The target is a PadR family transcriptional regulator from an unclassified Phenylobacterium.

Target sequence: MPEAIEIQLKKGALELCVLALLSHQDSYAYEIASRLADAIGMGEGTIYPLMRRLQGDGLVETYLVESPSGPPRKYYRLSESGRKTFEGQKDAWTSFSGAVDQIVFGGAE

Starting minibinder sequence: LKEMDEAFERMFGKPIDEMTADDLEDFLQDYLNIKFKGASLEEMLSIYKRIKKRLAKVARKNGINYRKFFRLFERYLRRQQ

The predicted pose of the binder on its target:
């Protein structure tokens, strides 16, 4: 039960987390998946479909980068629209999470 | 490679027998870069041969037109020779 609830909470923030990672550094899908698995325990298998959706929505763009350790890799970067969406989602998250914390913990801060 | 099949299942959250063409492209790019890191040319050729053999078998079972994806990697390997 708690594990299922935790997964639902993680899914609600997954897009925001991906956009945040890309706001700091362009990256390839496996690197994004690894960082989210390490940071919040999100399963790696959710990242590849998400990146396809973000590209389809115009929030990220792709380009190929030569690699010293193999064939060229597909890198993702935020589009202009993606950066604006990230900033809006970050602000919305801050407001939402603050409100939830007030309710859950009695909010005497 | 059992290790390769397990890597695919971890990376895509599904059995390798459910591979799509998009999955194959993404997997080849990311997985080969992982496996080639630090490898000599001889090691890369050996690794690629085994990976290609397994993935081609899976792709044929799933009706995936897979040859175009391997041509990009074979071009990379030729440049290393």
């Amino acid at each position: 039960m708690p594990e299922a609830i935790e997964i639902q909470l993680k899914k609600g923030a997954l897009e925001l987390c991906v956009l945040a990672l890309l706001s700091h550094q362009d990256s390839y899908a496996y690197e994004i998946a690894s960082r989210l698995a390490d940071a919040i325990g999100m399963g790696e298998g959710t990242i590849y479909p998400l990146m396809r959706r973000l590209q389809g929505d115009g929030l990220v763009e792709t380009y190929l980068v030569e690699s010293p350790s193999g064939p060229p890799r597909k890198y993702y970067r935020l589009s202009e629209s993606g950066r604006k969406t990230f900033e809006g989602q970050k602000d919305a998250w801050t407001s939402f999470s603050g409100a939830v914390d007030q309710i859950v913990f009695g909010g005497a801060e | 490679l059992k290790e390769m099949d397990e890597a695919f299942e971890r990376m895509f959250g599904k059995p390798i027998d459910e591979m799509t063409a998009d999955d194959l492209e993404d997997f080849l790019q990311d997985y080969l870069n992982i496996k080639f890191k630090g490898a000599s040319l001889e090691e890369m050729l050996s690794i690629y041969k085994r990976i290609k053999k397994r993935l081609a078998k899976v792709a044929r079972k799933n009706g995936i037109n897979y040859r175009k994806f391997f041509r990009l990697f074979e071009r990379y390997l030729r440049r290393q020779q």

All structures and binding effects are model predictions, and experiments might show otherwise.

## Step 1: p.Glu42Lys

The swap p.Glu42Lys, in binder helix 3, is predicted to improve binding, and the variant becomes the parent sequence for further swaps. Neither side chain steadily touches the target, so direct contacts do not explain the gain. Elsewhere, binder Phe73 gains packing on target Pro72, while binder Asn33 loses its hydrogen bond to the target Pro71 backbone.

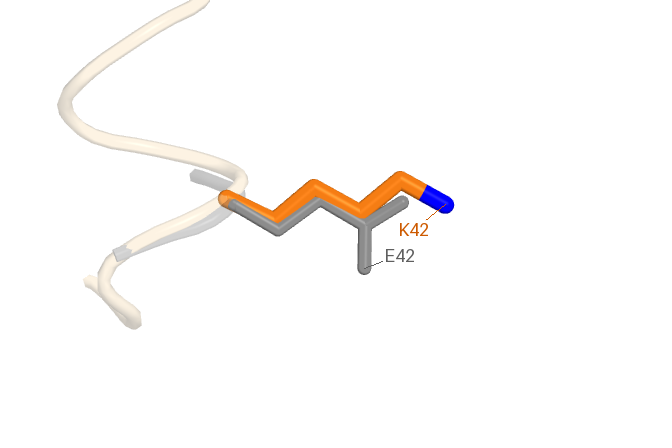
The p.Glu42Lys site, with the old side chain gray and the new one orange; target residues, blue in close-ups, are too distant to appear. Here and below, any dashes link polar atoms that lie close in one sampled model; the description keeps to bonds found in a majority of the models.

## Step 2: p.Phe12Asn, p.Leu72Phe, p.Arg79Tyr

Combining p.Phe12Asn in helix 1 with p.Leu72Phe and p.Arg79Tyr in helix 4 gives a large predicted loss. In the parent sequence, Phe12 rests against target Tyr48, Leu72 against target Leu64 and Pro72, and Arg79 forms a salt bridge with target Glu66. The variant cannot be reliably placed on the target, and no single swap can be blamed. None is kept.

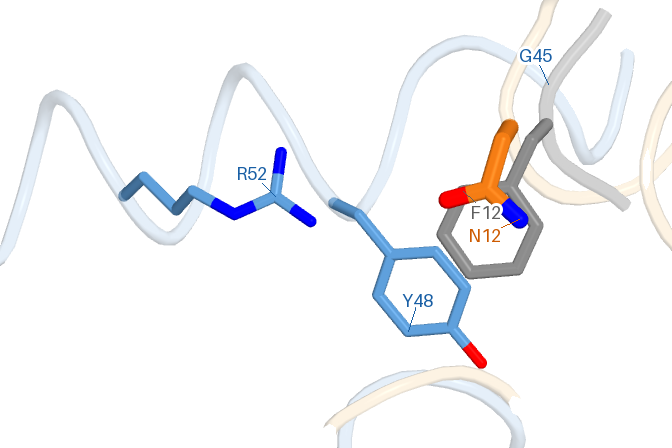
The p.Phe12Asn swap beside target Gly45, Tyr48 and Arg52.

## Step 3: p.Phe12Gln

On its own, p.Phe12Gln is predicted to impair binding and is dropped. Glutamine still lies against target Tyr48, but a polar amide is probably a poorer partner for that ring than a nonpolar side chain. Binder Tyr76 also loses its packing on target Pro72.

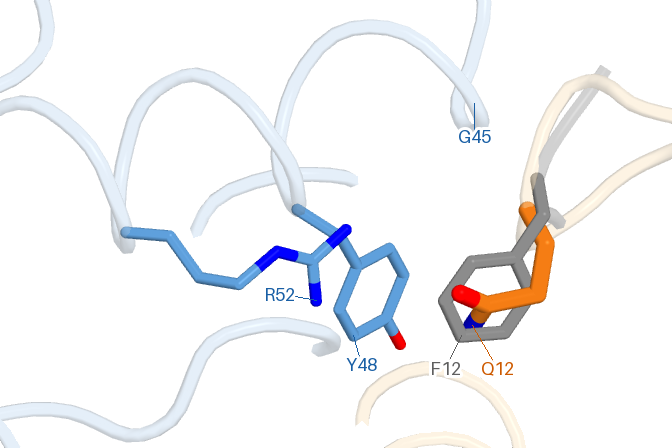
The p.Phe12Gln swap with target Gly45, Tyr48 and Arg52.

## Step 4: p.Phe12Leu, p.Glu25Gln, p.Ile34Gly

For p.Phe12Leu with the helix 2 swaps p.Glu25Gln and p.Ile34Gly, the predicted effect is strongly negative, and the parent sequence stands. Beforehand, binder Phe12 meets target Tyr48, Glu25 grazes target Lys74, and Ile34 covers target Tyr30. No dependable bound arrangement emerges afterward. Glycine removes a packing side chain and may weaken the helix, but its effect is not isolated.

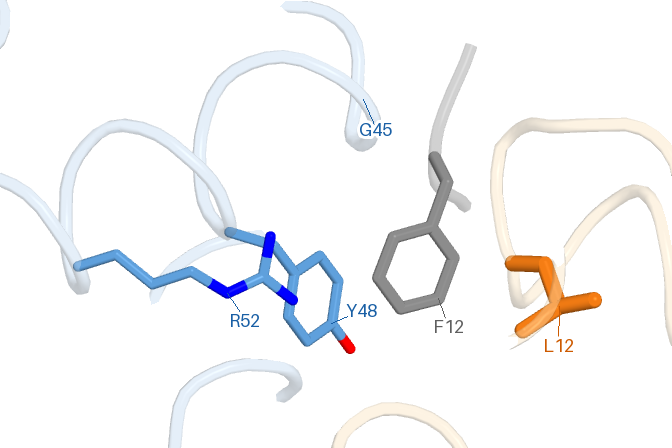
The p.Phe12Leu swap, overlaid on the earlier design's pose, with target Gly45, Tyr48 and Arg52.

## Step 5: p.Asn33Arg

With p.Asn33Arg in helix 2, the design is predicted to bind worse and is set aside. Asparagine fits against target Pro71 and Arg73. Arginine keeps only the Arg73 contact and brings like charges together, which suggests repulsion. Binder Asp30 also loses its salt bridge and backbone hydrogen bond to that same target arginine.

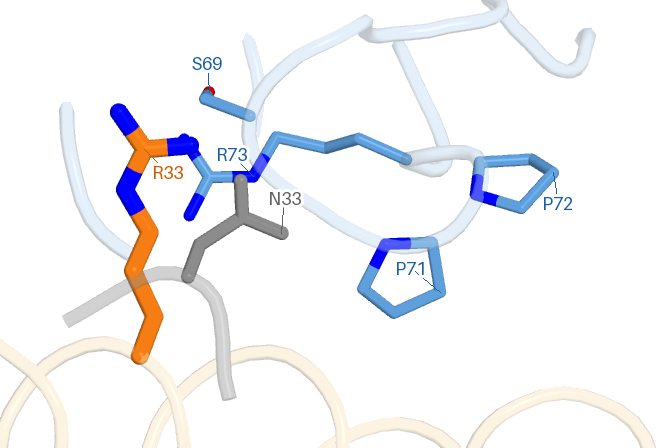
The p.Asn33Arg swap among target Ser69, Pro71, Pro72 and Arg73.

## Step 6: p.Phe36Val

A large predicted loss follows p.Phe36Val in helix 2, so it is not retained. The phenylalanine ring lies on target Pro71, whereas the valine variant has no well-defined placement. Short, β-branched valine may lack the reach for this target loop, and it is also less suited to a helix.

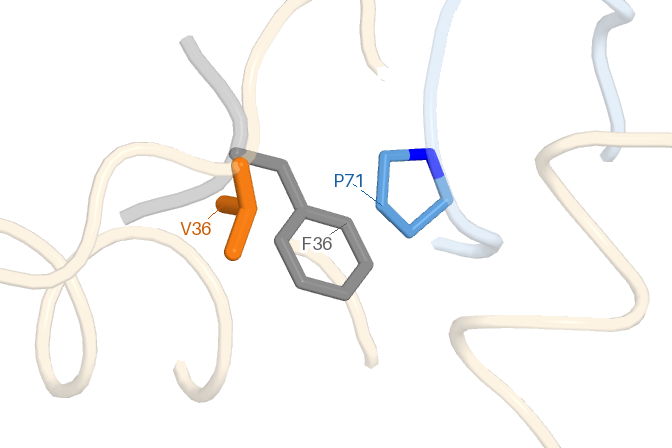
The p.Phe36Val swap, superimposed on the earlier design's pose, near target Pro71.

## Step 7: p.Phe36Gln

At the same position, p.Phe36Gln is predicted to impair binding and is discarded. Packing on target Pro71 gives way to glancing contact with target Ser69, Gly70 and Pro71, and binder Arg10 loses its salt bridge to target Glu44. Glutamine is longer than valine, but its polar tip plausibly suits the proline surface less well than phenylalanine does.

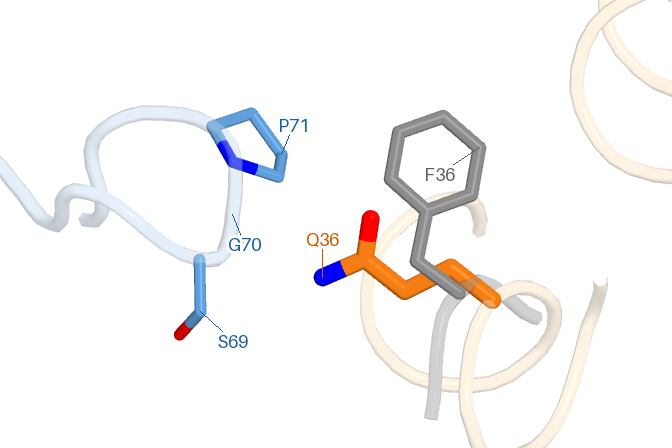
The p.Phe36Gln swap next to target Ser69, Gly70 and Pro71.

## Step 8: p.Leu72Ala, p.Gln80Thr

The helix 4 pair p.Leu72Ala and p.Gln80Thr has a negative predicted effect, leaving the parent sequence unchanged. Binder Leu72 packs against target Leu64 and Pro72, and Gln80 only brushes target Pro68; neither replacement holds a lasting contact. Losing leucine's hydrophobic packing is the likelier cause, although the swaps are not tested separately.

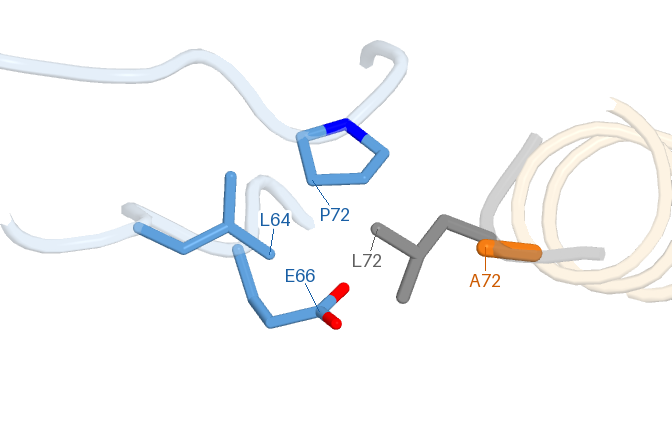
The p.Leu72Ala swap with target Leu64, Glu66 and Pro72.

## Step 9: p.Leu72Val, p.Tyr76Ala

A variant carrying p.Leu72Val and p.Tyr76Ala, both in helix 4, is predicted to bind worse and is not carried forward. The smaller side chains give up leucine's contacts with target Leu64 and Pro72 and tyrosine's with target Gly70, Pro71 and Pro72. Binder Asn33 gains hydrogen bonds to target Ser67 and the Pro71 backbone, apparently too little to compensate.

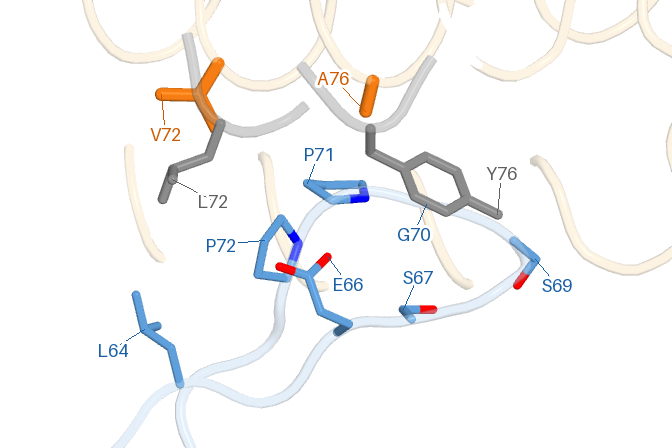
The p.Tyr76Ala and p.Leu72Val swaps with target residues including Leu64, Gly70, Pro71 and Pro72.

## Step 10: p.Phe36Met

The predicted effect of p.Phe36Met is roughly neutral, and the parent sequence keeps phenylalanine. Methionine leaves target Pro71 and only skims target Ser69 and Gly70. However, binder Leu32 now packs on that proline, and binder Asn33 hydrogen-bonds to target Ser67 and Ser69. A flexible, nonpolar side chain may allow a rearrangement that offsets the lost packing.

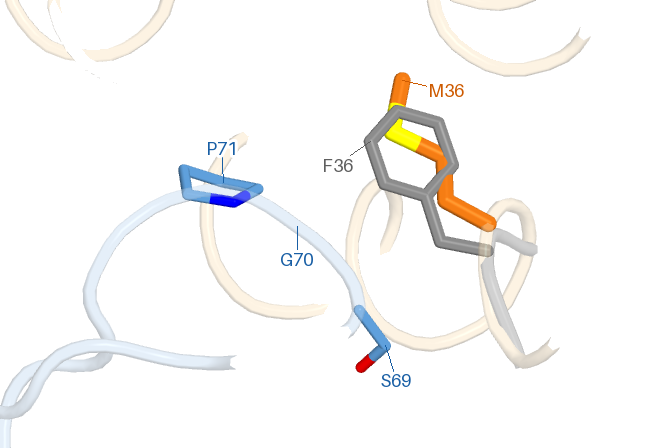
The p.Phe36Met swap beside target Ser69, Gly70 and Pro71.

## Step 11: p.Glu25Lys

Reversing a helix 2 charge with p.Glu25Lys brings a predicted loss, so glutamate stays. Its faint contact with target Lys74 disappears in the variant, as does the hydrogen bond from binder Gln29 to the Lys74 backbone. A positive charge is probably unwelcome beside this basic part of the target.

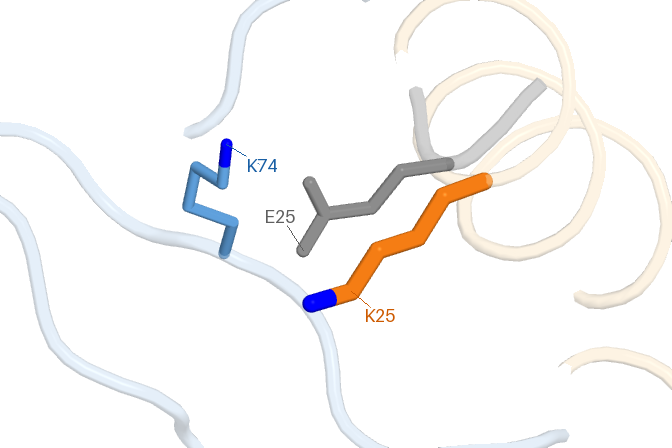
The p.Glu25Lys swap near target Lys74.

## Step 12: p.Met11Gln, p.Phe12Arg, p.Asn33Tyr

Together, p.Met11Gln and p.Phe12Arg in helix 1 and p.Asn33Tyr in helix 2 are predicted to impair binding severely, and all are dropped. In the parent sequence, Met11 touches target Tyr30, Gly45 and Tyr48, Phe12 touches target Tyr48, and Asn33 meets target Pro71 and Arg73. The variant's position on the target is uncertain. Polar groups facing the target's tyrosines may contribute, as may added bulk at binder position 33.

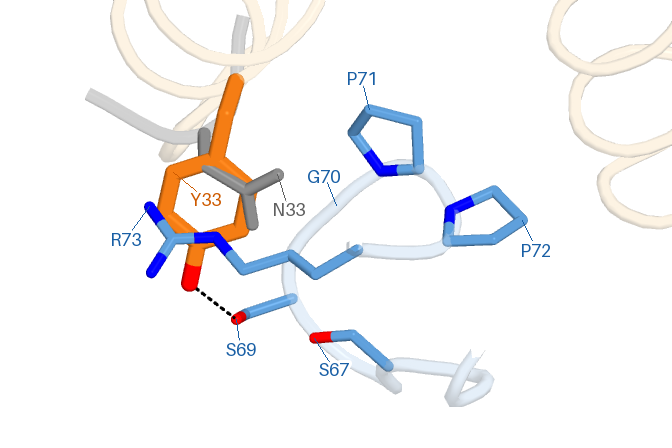
The p.Asn33Tyr swap with target Ser67 and Ser69 through Arg73.

## Step 13: p.Phe12Tyr

With p.Phe12Tyr alone, the design is predicted to bind far worse and is not kept. Phenylalanine sits against target Tyr48, but the tyrosine variant yields no trustworthy complex to compare. The only chemical difference is a hydroxyl, which suggests that the site tolerates extra polarity or length poorly.

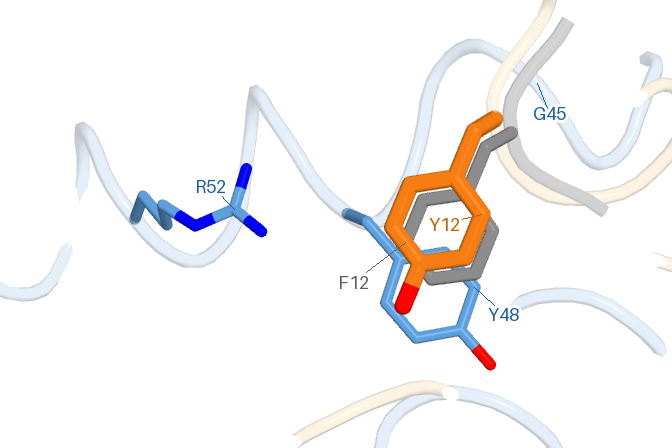
The p.Phe12Tyr swap alongside target Gly45, Tyr48 and Arg52.

## Step 14: p.Asp23Gly

In helix 2, p.Asp23Gly causes a large predicted loss, and the parent sequence stands. Aspartate forms a salt bridge with target Arg52, which glycine hardly reaches. Farther along the helix, binder Asp30 loses its salt bridge and backbone hydrogen bond to target Arg73. Both the missing charge and glycine's flexibility could be responsible.

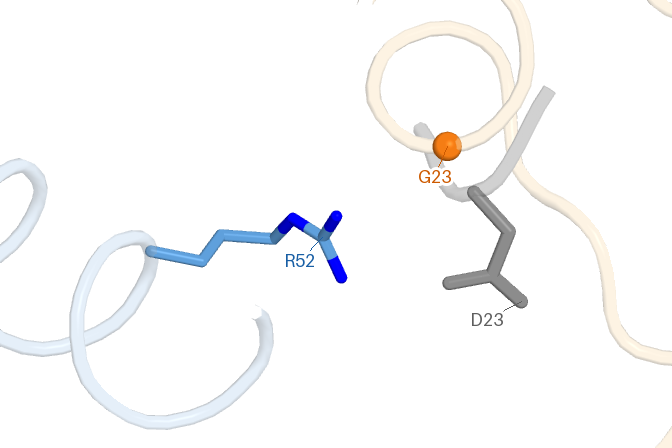
The p.Asp23Gly swap beside target Arg52.

## Step 15: p.Met4Ile, p.Phe12Ile

The helix 1 swaps p.Met4Ile and p.Phe12Ile give a predicted gain, and both enter the parent sequence. Binder position 4 has no persistent target contact before or after, while Ile12 preserves the packing on target Tyr48. Binder Glu25 gains a salt bridge with target Lys74, although binder Met11 leaves target Tyr48. The result fits a nonpolar preference at position 12, but neither swap can be credited alone.

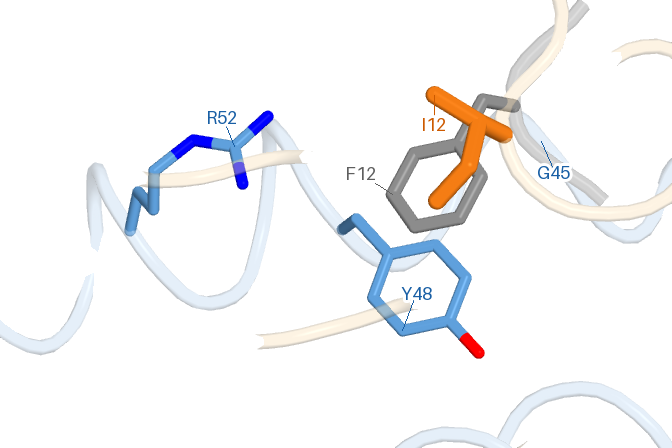
The p.Phe12Ile swap with target Gly45, Tyr48 and Arg52.

## Step 16: p.Gln29Ala

The helix 2 swap p.Gln29Ala is predicted to improve binding and is carried forward. It trades a hydrogen bond to the target Lys74 backbone for packing against target Arg73. Meanwhile, the backbone of binder Asp22 gains hydrogen bonds to target Arg52 and Lys74, and that of binder Asp30 loses its bond to target Arg73. Small, helix-favoring alanine may let the helix settle better against this basic surface.

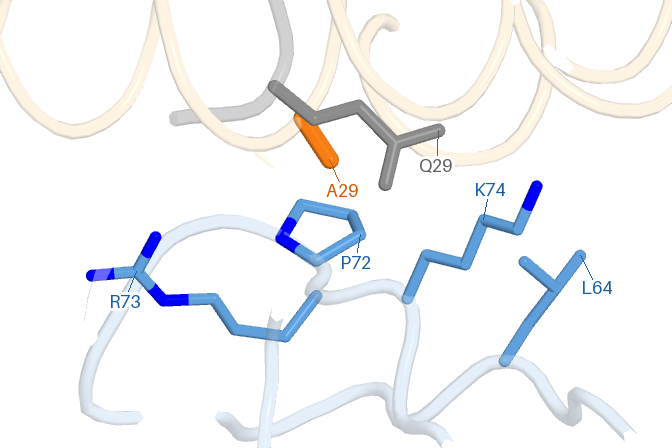
The p.Gln29Ala swap among target Leu64, Pro72, Arg73 and Lys74.

## Step 17: p.Tyr76Ala

Made singly, p.Tyr76Ala has a strongly negative predicted effect and is discarded. The binder's tyrosine spans target Gly70, Pro71 and Pro72, whereas alanine merely grazes Pro72. Binder Asp22 and Asp26 also lose contacts with target Lys74. The broad ring probably helps seat the binder on the loop, consistent with step 9, although the contacts do not explain why that loss is smaller.

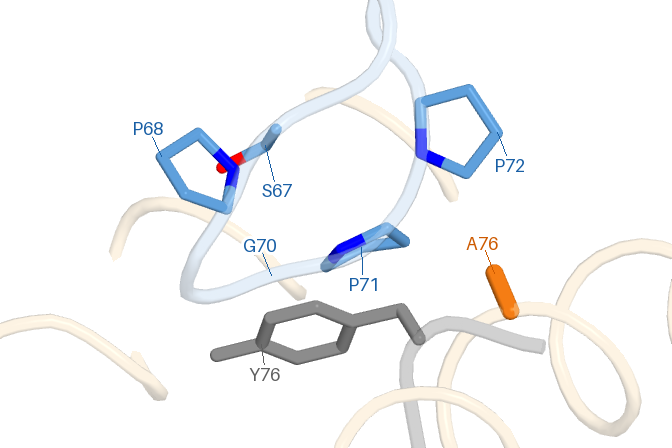
The p.Tyr76Ala swap with target Ser67, Pro68, Gly70, Pro71 and Pro72.

## Step 18: p.Lys49Arg, p.Asn62Arg, p.Lys68Glu

With p.Lys49Arg and p.Asn62Arg in helix 3 and p.Lys68Glu in helix 4, the design is predicted to bind better and becomes the parent sequence. None of these positions steadily engages the target before or after, and binder Arg79 loses its salt bridge to target Glu66. The contacts leave this joint gain unexplained.

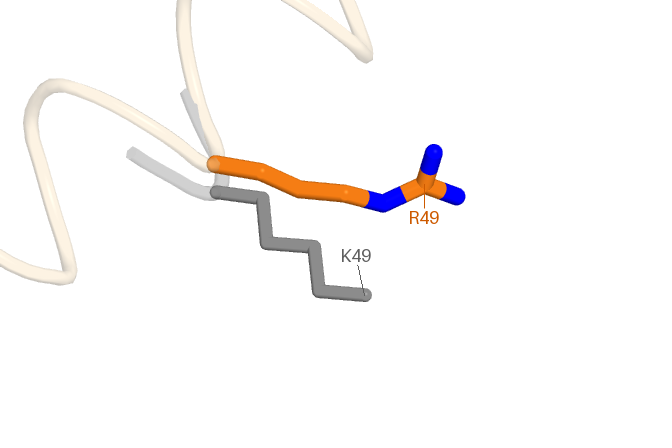
The p.Lys49Arg site, with no target residue near enough to be drawn.

## Step 19: p.Ala29Leu, p.Phe36Pro, p.Leu72Tyr

Introducing p.Ala29Leu and p.Phe36Pro in helix 2 with p.Leu72Tyr in helix 4 produces a large predicted loss, and none is retained. Binder position 29 shifts from target Arg73 to Lys74, Pro36 lacks the contact with target Pro71, and Tyr72 keeps target Leu64 and Pro72 but not Glu66. Binder Asp22 and Glu25 lose contacts with target Lys74. Proline may distort the helix and leucine may crowd that lysine, but their effects cannot be separated.

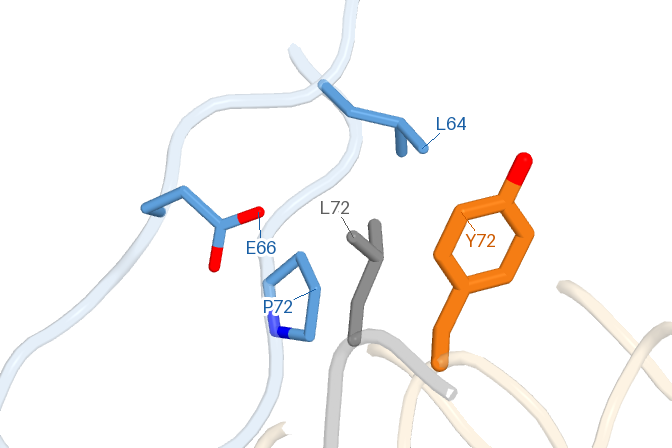
The p.Leu72Tyr swap beside target Leu64, Glu66 and Pro72.

## Resulting design and target preferences

The best design is that of step 18, which is predicted to bind far better than the starting sequence. It carries p.Met4Ile, p.Phe12Ile, p.Gln29Ala, p.Glu42Lys, p.Lys49Arg, p.Asn62Arg and p.Lys68Glu, and its interface is modelled with confidence.

Final sequence: LKEIDEAFERMIGKPIDEMTADDLEDFLADYLNIKFKGASLKEMLSIYRRIKKRLAKVARKRGINYREFFRLFERYLRRQQ

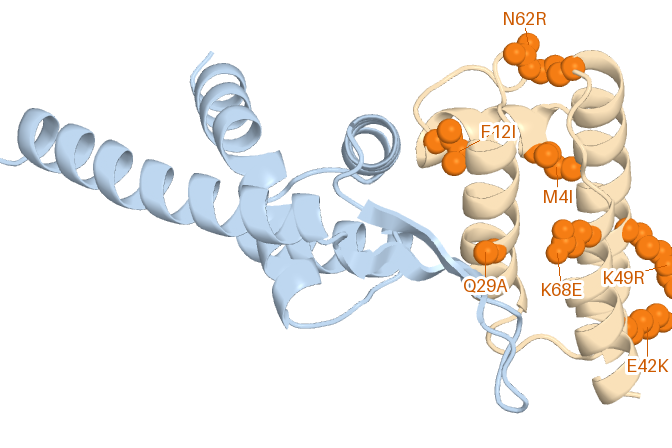
The whole final complex, with the target pale blue, the binder pale orange and side chains that differ from the start as orange spheres.

The predictions favor an acidic face on binder helix 2. Its Asp22, Asp23, Glu25, Asp26 and Asp30 form salt bridges across the target's basic patch of Arg52, Lys74 and Arg73. On that face, alanine is preferred to glutamine at position 29, and asparagine to arginine at position 33.

Around these charges, the predictions favor nonpolar packing. Binder Met11 and Ile12 cover target Tyr48, with phenylalanine also serving at position 12, and binder Ile34 covers target Tyr30. The target's Gly70 to Pro72 loop is met by the rings of binder Phe36, Phe73 and Tyr76, with methionine tolerated at position 36. Binder Phe69 and Leu72 extend the packing to target Leu64, and binder Arg75 pairs with target Glu66. Swaps away from the interface can also give predicted gains, for reasons the contacts do not show.

The predictions disfavor positive charge at binder positions 25 and 33, polar groups at 12, valine or glutamine at 36, and glycine in place of Asp23. They also argue against shortening binder Tyr76 and, on the weaker evidence of combined swaps, against shortening Leu72 or placing glycine or proline elsewhere in helix 2.